The site on human UPF0696 protein C11orf68 poses a mixed chemical problem: its helices and loops place methionine, alanine and aromatic side chains among acidic and amide groups. A binder must cover the nonpolar patches while leaving the polar groups either paired or exposed to water. The starting design is a helical minibinder of 97 residues.

Target sequence: EDGFTAEHLAAEAMAADMDPWLVFDARTTPATELDAWLAKYPPSQVTRYGDPGSPNSEPVGWIAVYGQGYSPNSGDVQGLQAAWEALQTSGRPITPGTLRQLAITHHVLSGKWLMHLAPGFKLDHAWAGIARAVVEGQLQVAKVSPRAKEGGRQVICVYTDDFTDRLGVLEADSAIRAAGIKCLLTYKPDVYTYLGIYRANRWHLCPTLYESRFQLGGSARGSRVLDRANNVELT

Starting binder sequence: DPEEVEKLIEKLIELIRRALERARRLAEEGRVDEAIWLLIKARILAYIYAELTGDTSLVREVLREAVEILREIAEKTGDPKAEEALKLAEEALKSVE

Computed backbone of the complex, before any changes:
């Protein structure tokens, strides 16, 4: 945790990925079943390892909703990995620009807006709003972490297809705000996840590309979005 | 904290084993893309292990296992993704032997 934060985060993420997921898949499940599913599996009550009294008796790595248009395409992840390994031994500088170029070259372009919420009604309500937005087609794919044994904040991830498509990223931010979400959002390209790069990594890379802050005043967008890499406001 | 590091090392070894076992099962089921992704995860975990311990033997073992799995997939299916992954894994294995 403190002394090996990136390594611990990578191991925990991979463990969660390999454990079972609870999935509502709109491609195969009627939308009318969503509310019952949300009531059965509120993220504040679904436990990581199947604690007594929780709705799950087995470990759950993630709770996810796939939209009608979800088409998984990770891109050239194996070529990405090979190029990343070669880069590390080349002596060339490793920078955010380097990671961006690797992602573009290998067509690993997806990314996600993240929000962190404590277990309870606010988390479950936020997740339900996001899940409905996915099933209704305003968003494509989302997932939420289950409740950890010690408690603590849980994360909702809302995916977009292309982190280089600023319009698409901003449209997803707007859809999240339309679901009533007012907390801080951060955006991370998936290239970092596919390479096992988390915060406090040994290359001092910051995986956060954008920040979104809720903005009072009733604009249709409802947020102020900052490009962290270039220190430029997009909105 | 030495105790936290030891626990992380033990977790890495277990996760690598799980990833390789699942990759082999997925390969037998013909789920090539998912098998390749698990082999990549195993490799990332092995590099983390090597960084924490200074021991690169697990990277070699993971690569050796990946070559075996990918060769079987490529021979049985002719899938271009498996053939490319095999080539890349073989190149990586040569570089660490």
């Amino acid at each position: 945790e403190d002394g090996f934060t990136a390594e611990h985060l990578a191991a925990e993420a991979m463990a969660a990925d390999m454990d079972p997921w609870l999935v509502f898949d709109a491609r195969t499940t009627p939308a009318t079943e969503l509310d019952a599913w949300l009531a059965k599996y509120p993220p504040s009550q679904v436990t990581r390892y199947g604690d007594p009294g929780s709705p799950n008796s087995e470990p759950v790595g993630w709770i996810a909703v796939y939209g009608q248009g979800y088409s998984p395409n990770s891109g050239d992840v194996q070529g990405l990995q090979a190029a990343w390994e070669a880069l590390q031994t080349s002596g060339r500088p490793i920078t955010p620009g380097t990671l961006r170029q690797l992602a573009i070259t290998h067509h690993v372009l997806s990314g996600k807006w993240l929000m962190h919420l404590a277990p309870g009604f606010k988390l479950d309500h936020a997740w339900a709003g996001i899940a409905r937005a996915v099933v209704e087609g305003q968003l494509q794919v989302a997932k939420v972490s289950p409740r950890a044994k010690e408690g603590g904040r849980q994360v909702i991830c809302v995916y977009t297809d292309d982190f280089t498509d600023r319009l698409g990223v901003l449209e997803a931010d707007s859809a999240i705000r339309a679901a009533g979400i007012k907390c801080l959002l951060t955006y991370k390209p998936d290239v970092y996840t596919y390479l096992g790069i988390y915060r406090a990594n040994r290359w001092h890379l910051c995986p956060t590309l954008y920040e979104s802050r809720f903005q009072l005043g009733g604009s249709a967008r409802g947020s102020r979005v900052l490009d962290r890499a270039n220190n430029v406001e997009l909105t | 904290d030495p105790e936290e590091v030891e626990k992380l090392i033990e977790k890495l070894i277990e996760l690598i084993r799980r990833a390789l076992e699942r990759a082999r099962r997925l390969a037998e089921e013909g789920r090539v893309d998912e098998a390749i992704w698990l082999l990549i995860k195993a490799r990332i975990l092995a590099y983390i292990y090597a960084e924490l311990t200074g021991d690169t033997s697990l990277v070699r073992e993971v690569l050796r296992e990946a070559v075996e799995i990918l060769r079987e997939i490529a021979e049985k299916t002719g899938d271009p993704k498996a053939e490319e992954a095999l080539k890349l894994a073989e190149e990586a294995l040569k570089s660490v032997e």

All structures and outcomes are computed predictions, and none has been tested by experiment. Each mutant is compared with its parent, the best design up to that point. Residues belong to the binder unless assigned to the target.

## Mutant 1

Methionine in place of Leu63 is predicted to do essentially nothing to binding. Neither side chain at this helix 3 position keeps steady contact with the target, and the parent is retained.

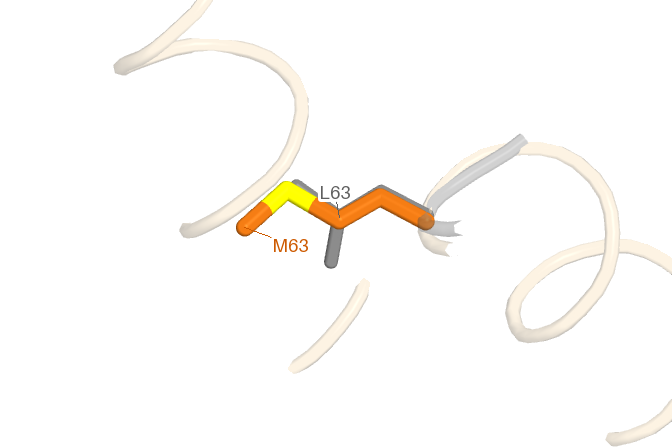
Methionine in place of Leu63, with the old side chain gray and the new one orange; target residues, blue in close-ups, are too distant to appear here. Throughout, dashed lines are the polar contacts of just the one model drawn; some don't hold up in repeat predictions, and the text doesn't count them.

## Mutant 2

Here methionine in place of Leu52 and proline in place of Thr56 raise predicted binding. On helix 2, Met52 keeps leucine's contact with target Phe4 and also reaches target Glu7, plausibly through its longer, more flexible chain. Position 56 has no steady target contact, although proline might stabilize the start of helix 3. Their contributions cannot be separated, and both are carried forward.

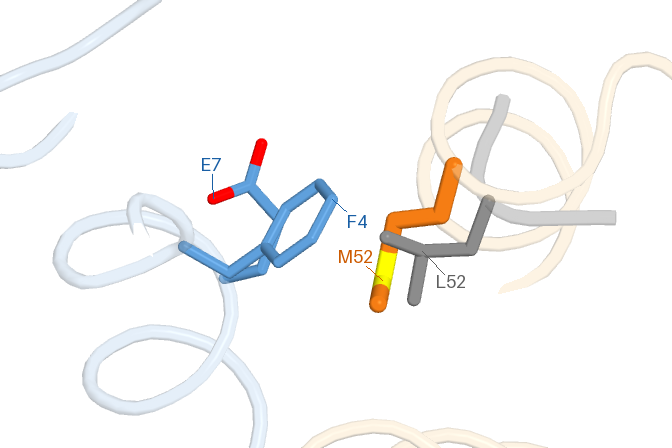
Methionine in place of Leu52, with target Phe4 and Glu7.

## Mutant 3

Combining asparagine in place of Arg18, tryptophan in place of Arg22 and tyrosine in place of Arg43 is likely a large setback. In the parent, both helix 1 arginines hydrogen-bond to the backbone of target Met18. Arg18 also forms a salt bridge with target Asp19, as does Arg43 on helix 2 with target Glu85. Removing positive charge opposite these acids is a plausible cause, but the mutant cannot be placed reliably and is discarded.

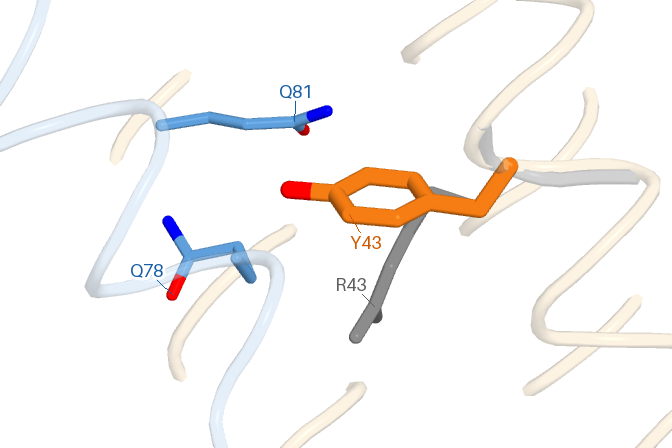
Tyrosine in place of Arg43, with the parent overlaid on the new pose beside target Gln78 and Gln81.

## Mutant 4

This mutant has methionine in place of Leu15, tyrosines in place of Ile44 and Ile48, and tryptophan in place of Leu88. The prediction is sharply reduced binding. In the parent, Leu15 rests against target Ala11 and Ala15, Ile44 against target Leu195, Ile48 against target Glu7, and Leu88 against target Gln78 and Ala82. The larger replacements may overcrowd this face, though the modelled arrangement is too uncertain to tell. None is kept.

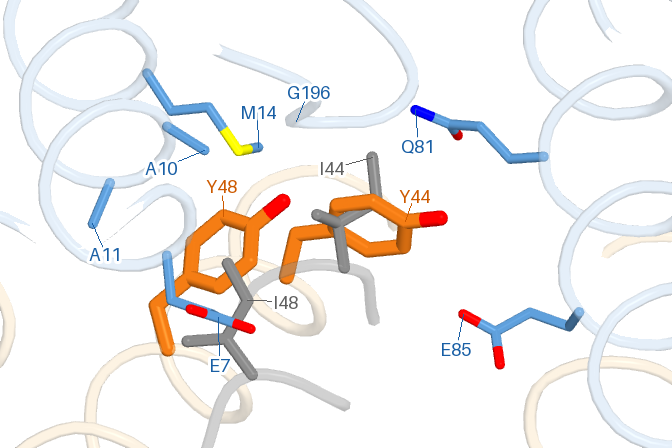
Tyrosines in place of Ile44 and Ile48, with target Glu7, Ala10, Ala11, Met14, Gln81, Glu85 and Gly196.

## Mutant 5

Here lysines in place of Val5 and Ile36, glutamates in place of Lys7 and Ser57, and isoleucine in place of Leu45 raise predicted binding. Lys5 retains contact with target Phe4 but not target Asp2. Lys36 only grazes target Gln78, where isoleucine packed, and Ile45 preserves contact with target Met14. Positions 7 and 57 have no steady partner on the target.

Elsewhere, Ile40 and Arg43 gain backbone-mediated hydrogen bonds with target Gln81, while some helix 2 packing is lost. The benefit may come from a small reseating of the binder. The whole set is carried forward.

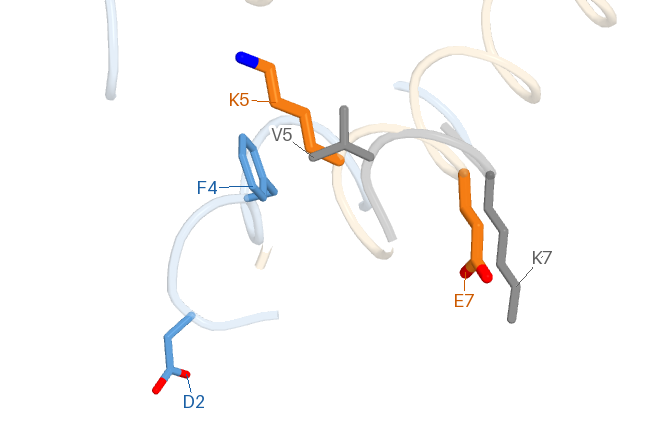
Lysine in place of Val5 and glutamate in place of Lys7, with target Asp2 and Phe4.

## Mutant 6

Combining methionine in place of Leu39, isoleucine in place of Leu63 and lysine in place of Ala92 is likely a setback. Positions 39 and 63 still make little or no target contact. Lys92 on helix 4 keeps alanine's contact with target Ala82 and adds a salt bridge to target Glu85. However, hydrogen bonds to target Gln78 and Gln81 disappear elsewhere, which may outweigh the new charge pair. The parent stands.

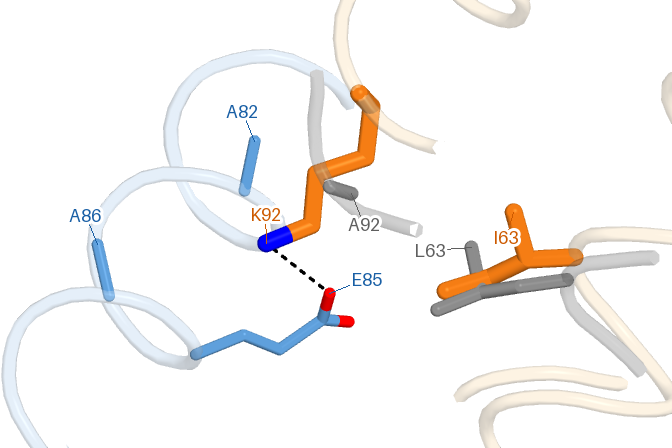
Lysine in place of Ala92 and isoleucine in place of Leu63, with target Ala82, Glu85 and Ala86.

## Mutant 7

With methionine in place of Leu63 and valine in place of Ala92, the prediction is reduced binding. Val92 extends its packing to target Glu85, while position 63 loses its faint contact there. Ile40 gives up its hydrogen bond with target Gln81, and Leu88 leaves target Gly79, suggesting that the branched valine disturbs the fit. Neither substitution is kept.

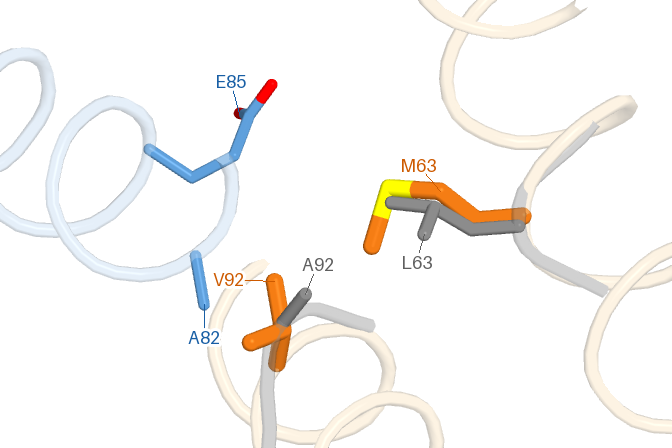
Valine in place of Ala92 and methionine in place of Leu63, with target Ala82 and Glu85.

## Mutant 8

Here methionine in place of Leu63 and leucine in place of Ala92 greatly lower predicted binding. Both now lie against target Glu85, but Ile40, Arg43 and Tyr47 lose hydrogen bonds with target Gln81. Only position 92 differs from mutant 7, so the steeper decline points to leucine, whose bulk may wedge the surfaces apart. The parent is retained.

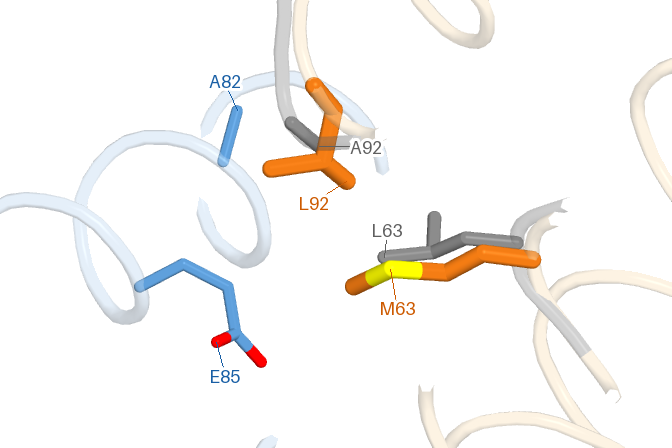
Leucine in place of Ala92 and methionine in place of Leu63, with target Ala82 and Glu85.

## Mutant 9

Threonine in place of Val59, together with methionine in place of Leu63, is likely a slight improvement. Met63 packs against target Glu85, which leucine only brushed. Thr59, also on helix 3, remains at the edge of contact with that acid, where a hydroxyl may suit better than a methyl group. Methionine alone was neutral in the starting design, so credit is uncertain. Both are carried forward.

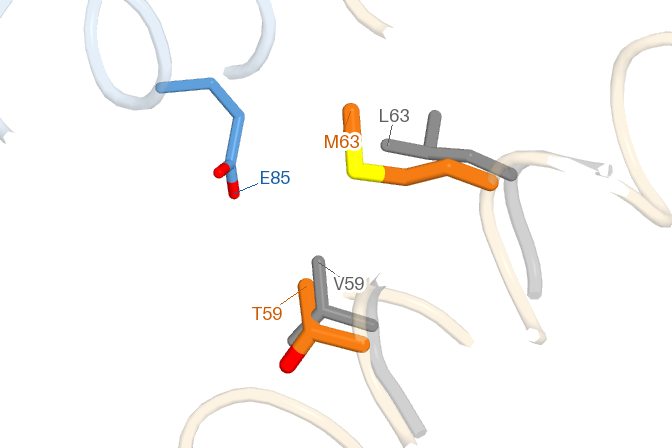
Methionine in place of Leu63 and threonine in place of Val59, with target Glu85.

## Mutant 10

With valine in place of Thr59 and isoleucine in place of Leu70, the prediction is slightly reduced binding. These helix 3 positions skim target Glu85 and Gln78, respectively, both before and after. The contacts do not explain the decline, and the parent stands.

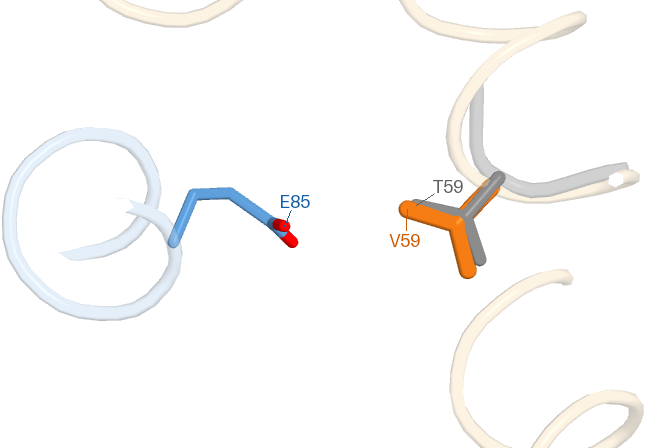
Valine in place of Thr59, with target Glu85.

## Mutant 11

Here valine in place of Thr59 and glutamine in place of Leu70 slightly lower predicted binding. Both positions stay peripheral. Target Gln78 gains packing from Lys36 and Ile40 but loses its backbone-mediated hydrogen bond with binder Ala85, possibly an unfavorable exchange. Neither substitution is kept.

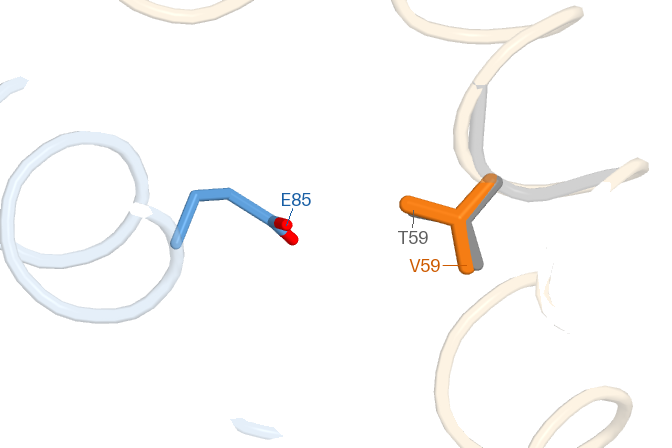
Valine in place of Thr59, beside target Glu85.

## Mutant 12

Valine in place of Thr59, together with leucine in place of Val67, is likely neutral. Position 59 still grazes target Glu85, and position 67 on helix 3 has no lasting target contact. This suggests that any advantage of threonine is small or depends on its neighbors. The parent is retained.

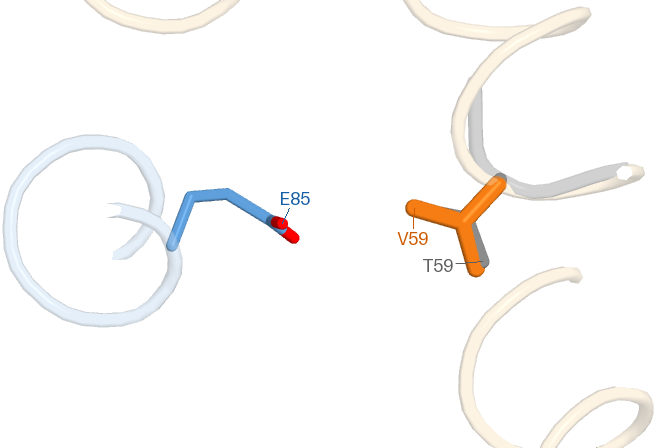
Valine in place of Thr59, shown with target Glu85.

## Mutant 13

This mutant has tyrosine in place of Leu8, leucine in place of Ala19 and aspartate in place of Glu51. The prediction is reduced binding. On helix 1, Tyr8 keeps contact with target His8 but loses target Glu7, while Leu19 settles against target Met18, which alanine scarcely reached.

On helix 2, Glu51 forms a salt bridge with target Arg202, hydrogen-bonds to its backbone and touches target Trp203. The shorter Asp51 loses these interactions and sits near the like charge of target Glu7. This is a plausible cause, though it is not tested alone. The parent stands.

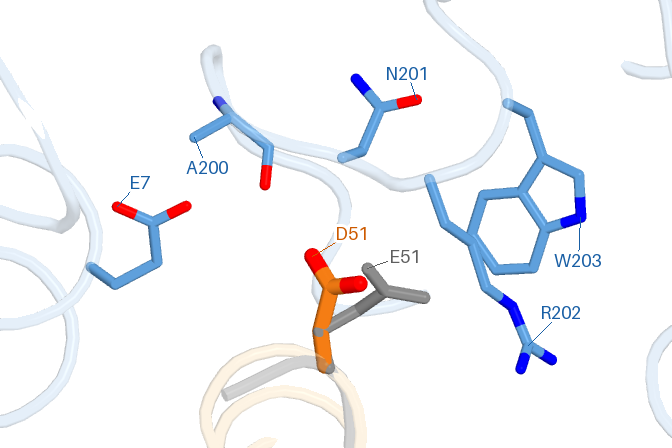
Aspartate in place of Glu51, with target Glu7, Ala200, Asn201, Arg202 and Trp203.

## Mutant 14

Here glutamate in place of Ala50, valine in place of Thr59 and methionine in place of Leu70 keep predicted binding about steady. Glu50 on helix 2 forms a salt bridge with target Arg202, where alanine had no steady contact. Val59 stays marginal, and position 70 loses its faint contact with target Gln78. The cost of desolvating the charges, or the accompanying substitutions, may cancel any gain. The parent is retained.

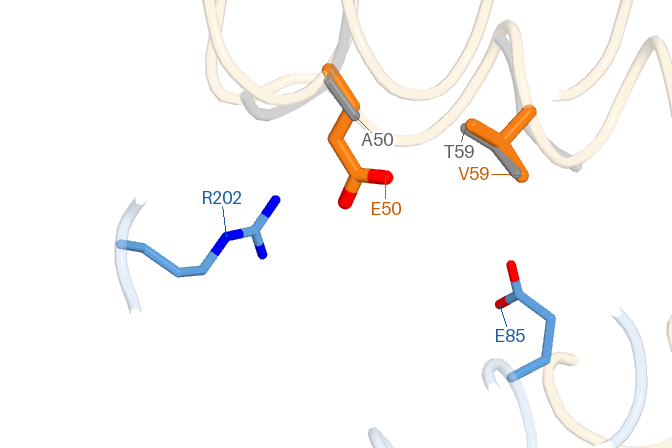
Glutamate in place of Ala50 and valine in place of Thr59, with target Glu85 and Arg202.

## Final design and site preferences

Mutant 9 is the best design overall, with a predicted interface far better than that of the starting binder.

Final binder sequence: DPEEKEELIEKLIELIRRALERARRLAEEGRVDEAKWLLIKARIIAYIYAEMTGDPELTREVMREAVEILREIAEKTGDPKAEEALKLAEEALKSVE

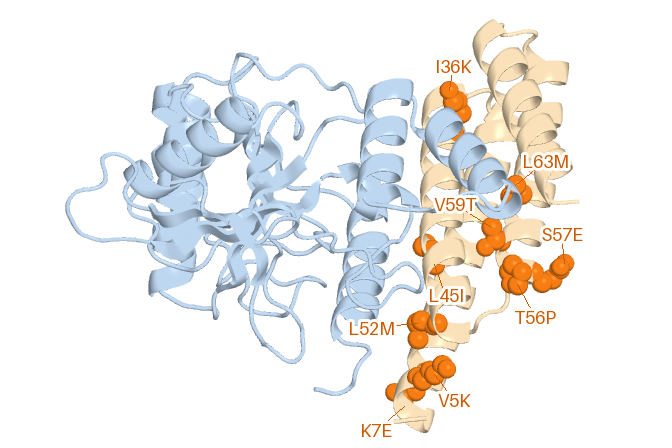
The final complex, with the target pale blue, the binder pale orange and side chains that differ from the start as orange spheres.

The predictions favor an aliphatic center, with Leu15, Leu38, Ile44 and Ile45 covering target Ala11, Met14, Ala15 and Met18. Around it, aromatic Trp37 and Tyr47 meet target Tyr194 and Trp84, respectively, Ile48 meets target Tyr198, and Leu88 meets target Gln78. Flexible methionines fit at position 52, against target Phe4 and Glu7, and at position 63, against target Glu85.

The favored polar contacts use long side chains: Lys11, Lys41 and Arg43 opposite target Glu12, Asp17 and Glu85, Arg22 at the backbone of target Met18, and Glu51 at target Arg202. Position 92 is best left as alanine. Judging from combined substitutions, the predictions disfavor removing the interface arginines, crowding the aliphatic face with aromatic rings, shortening Glu51, or adding contacts at the expense of the hydrogen-bond network around target Gln78 and Gln81.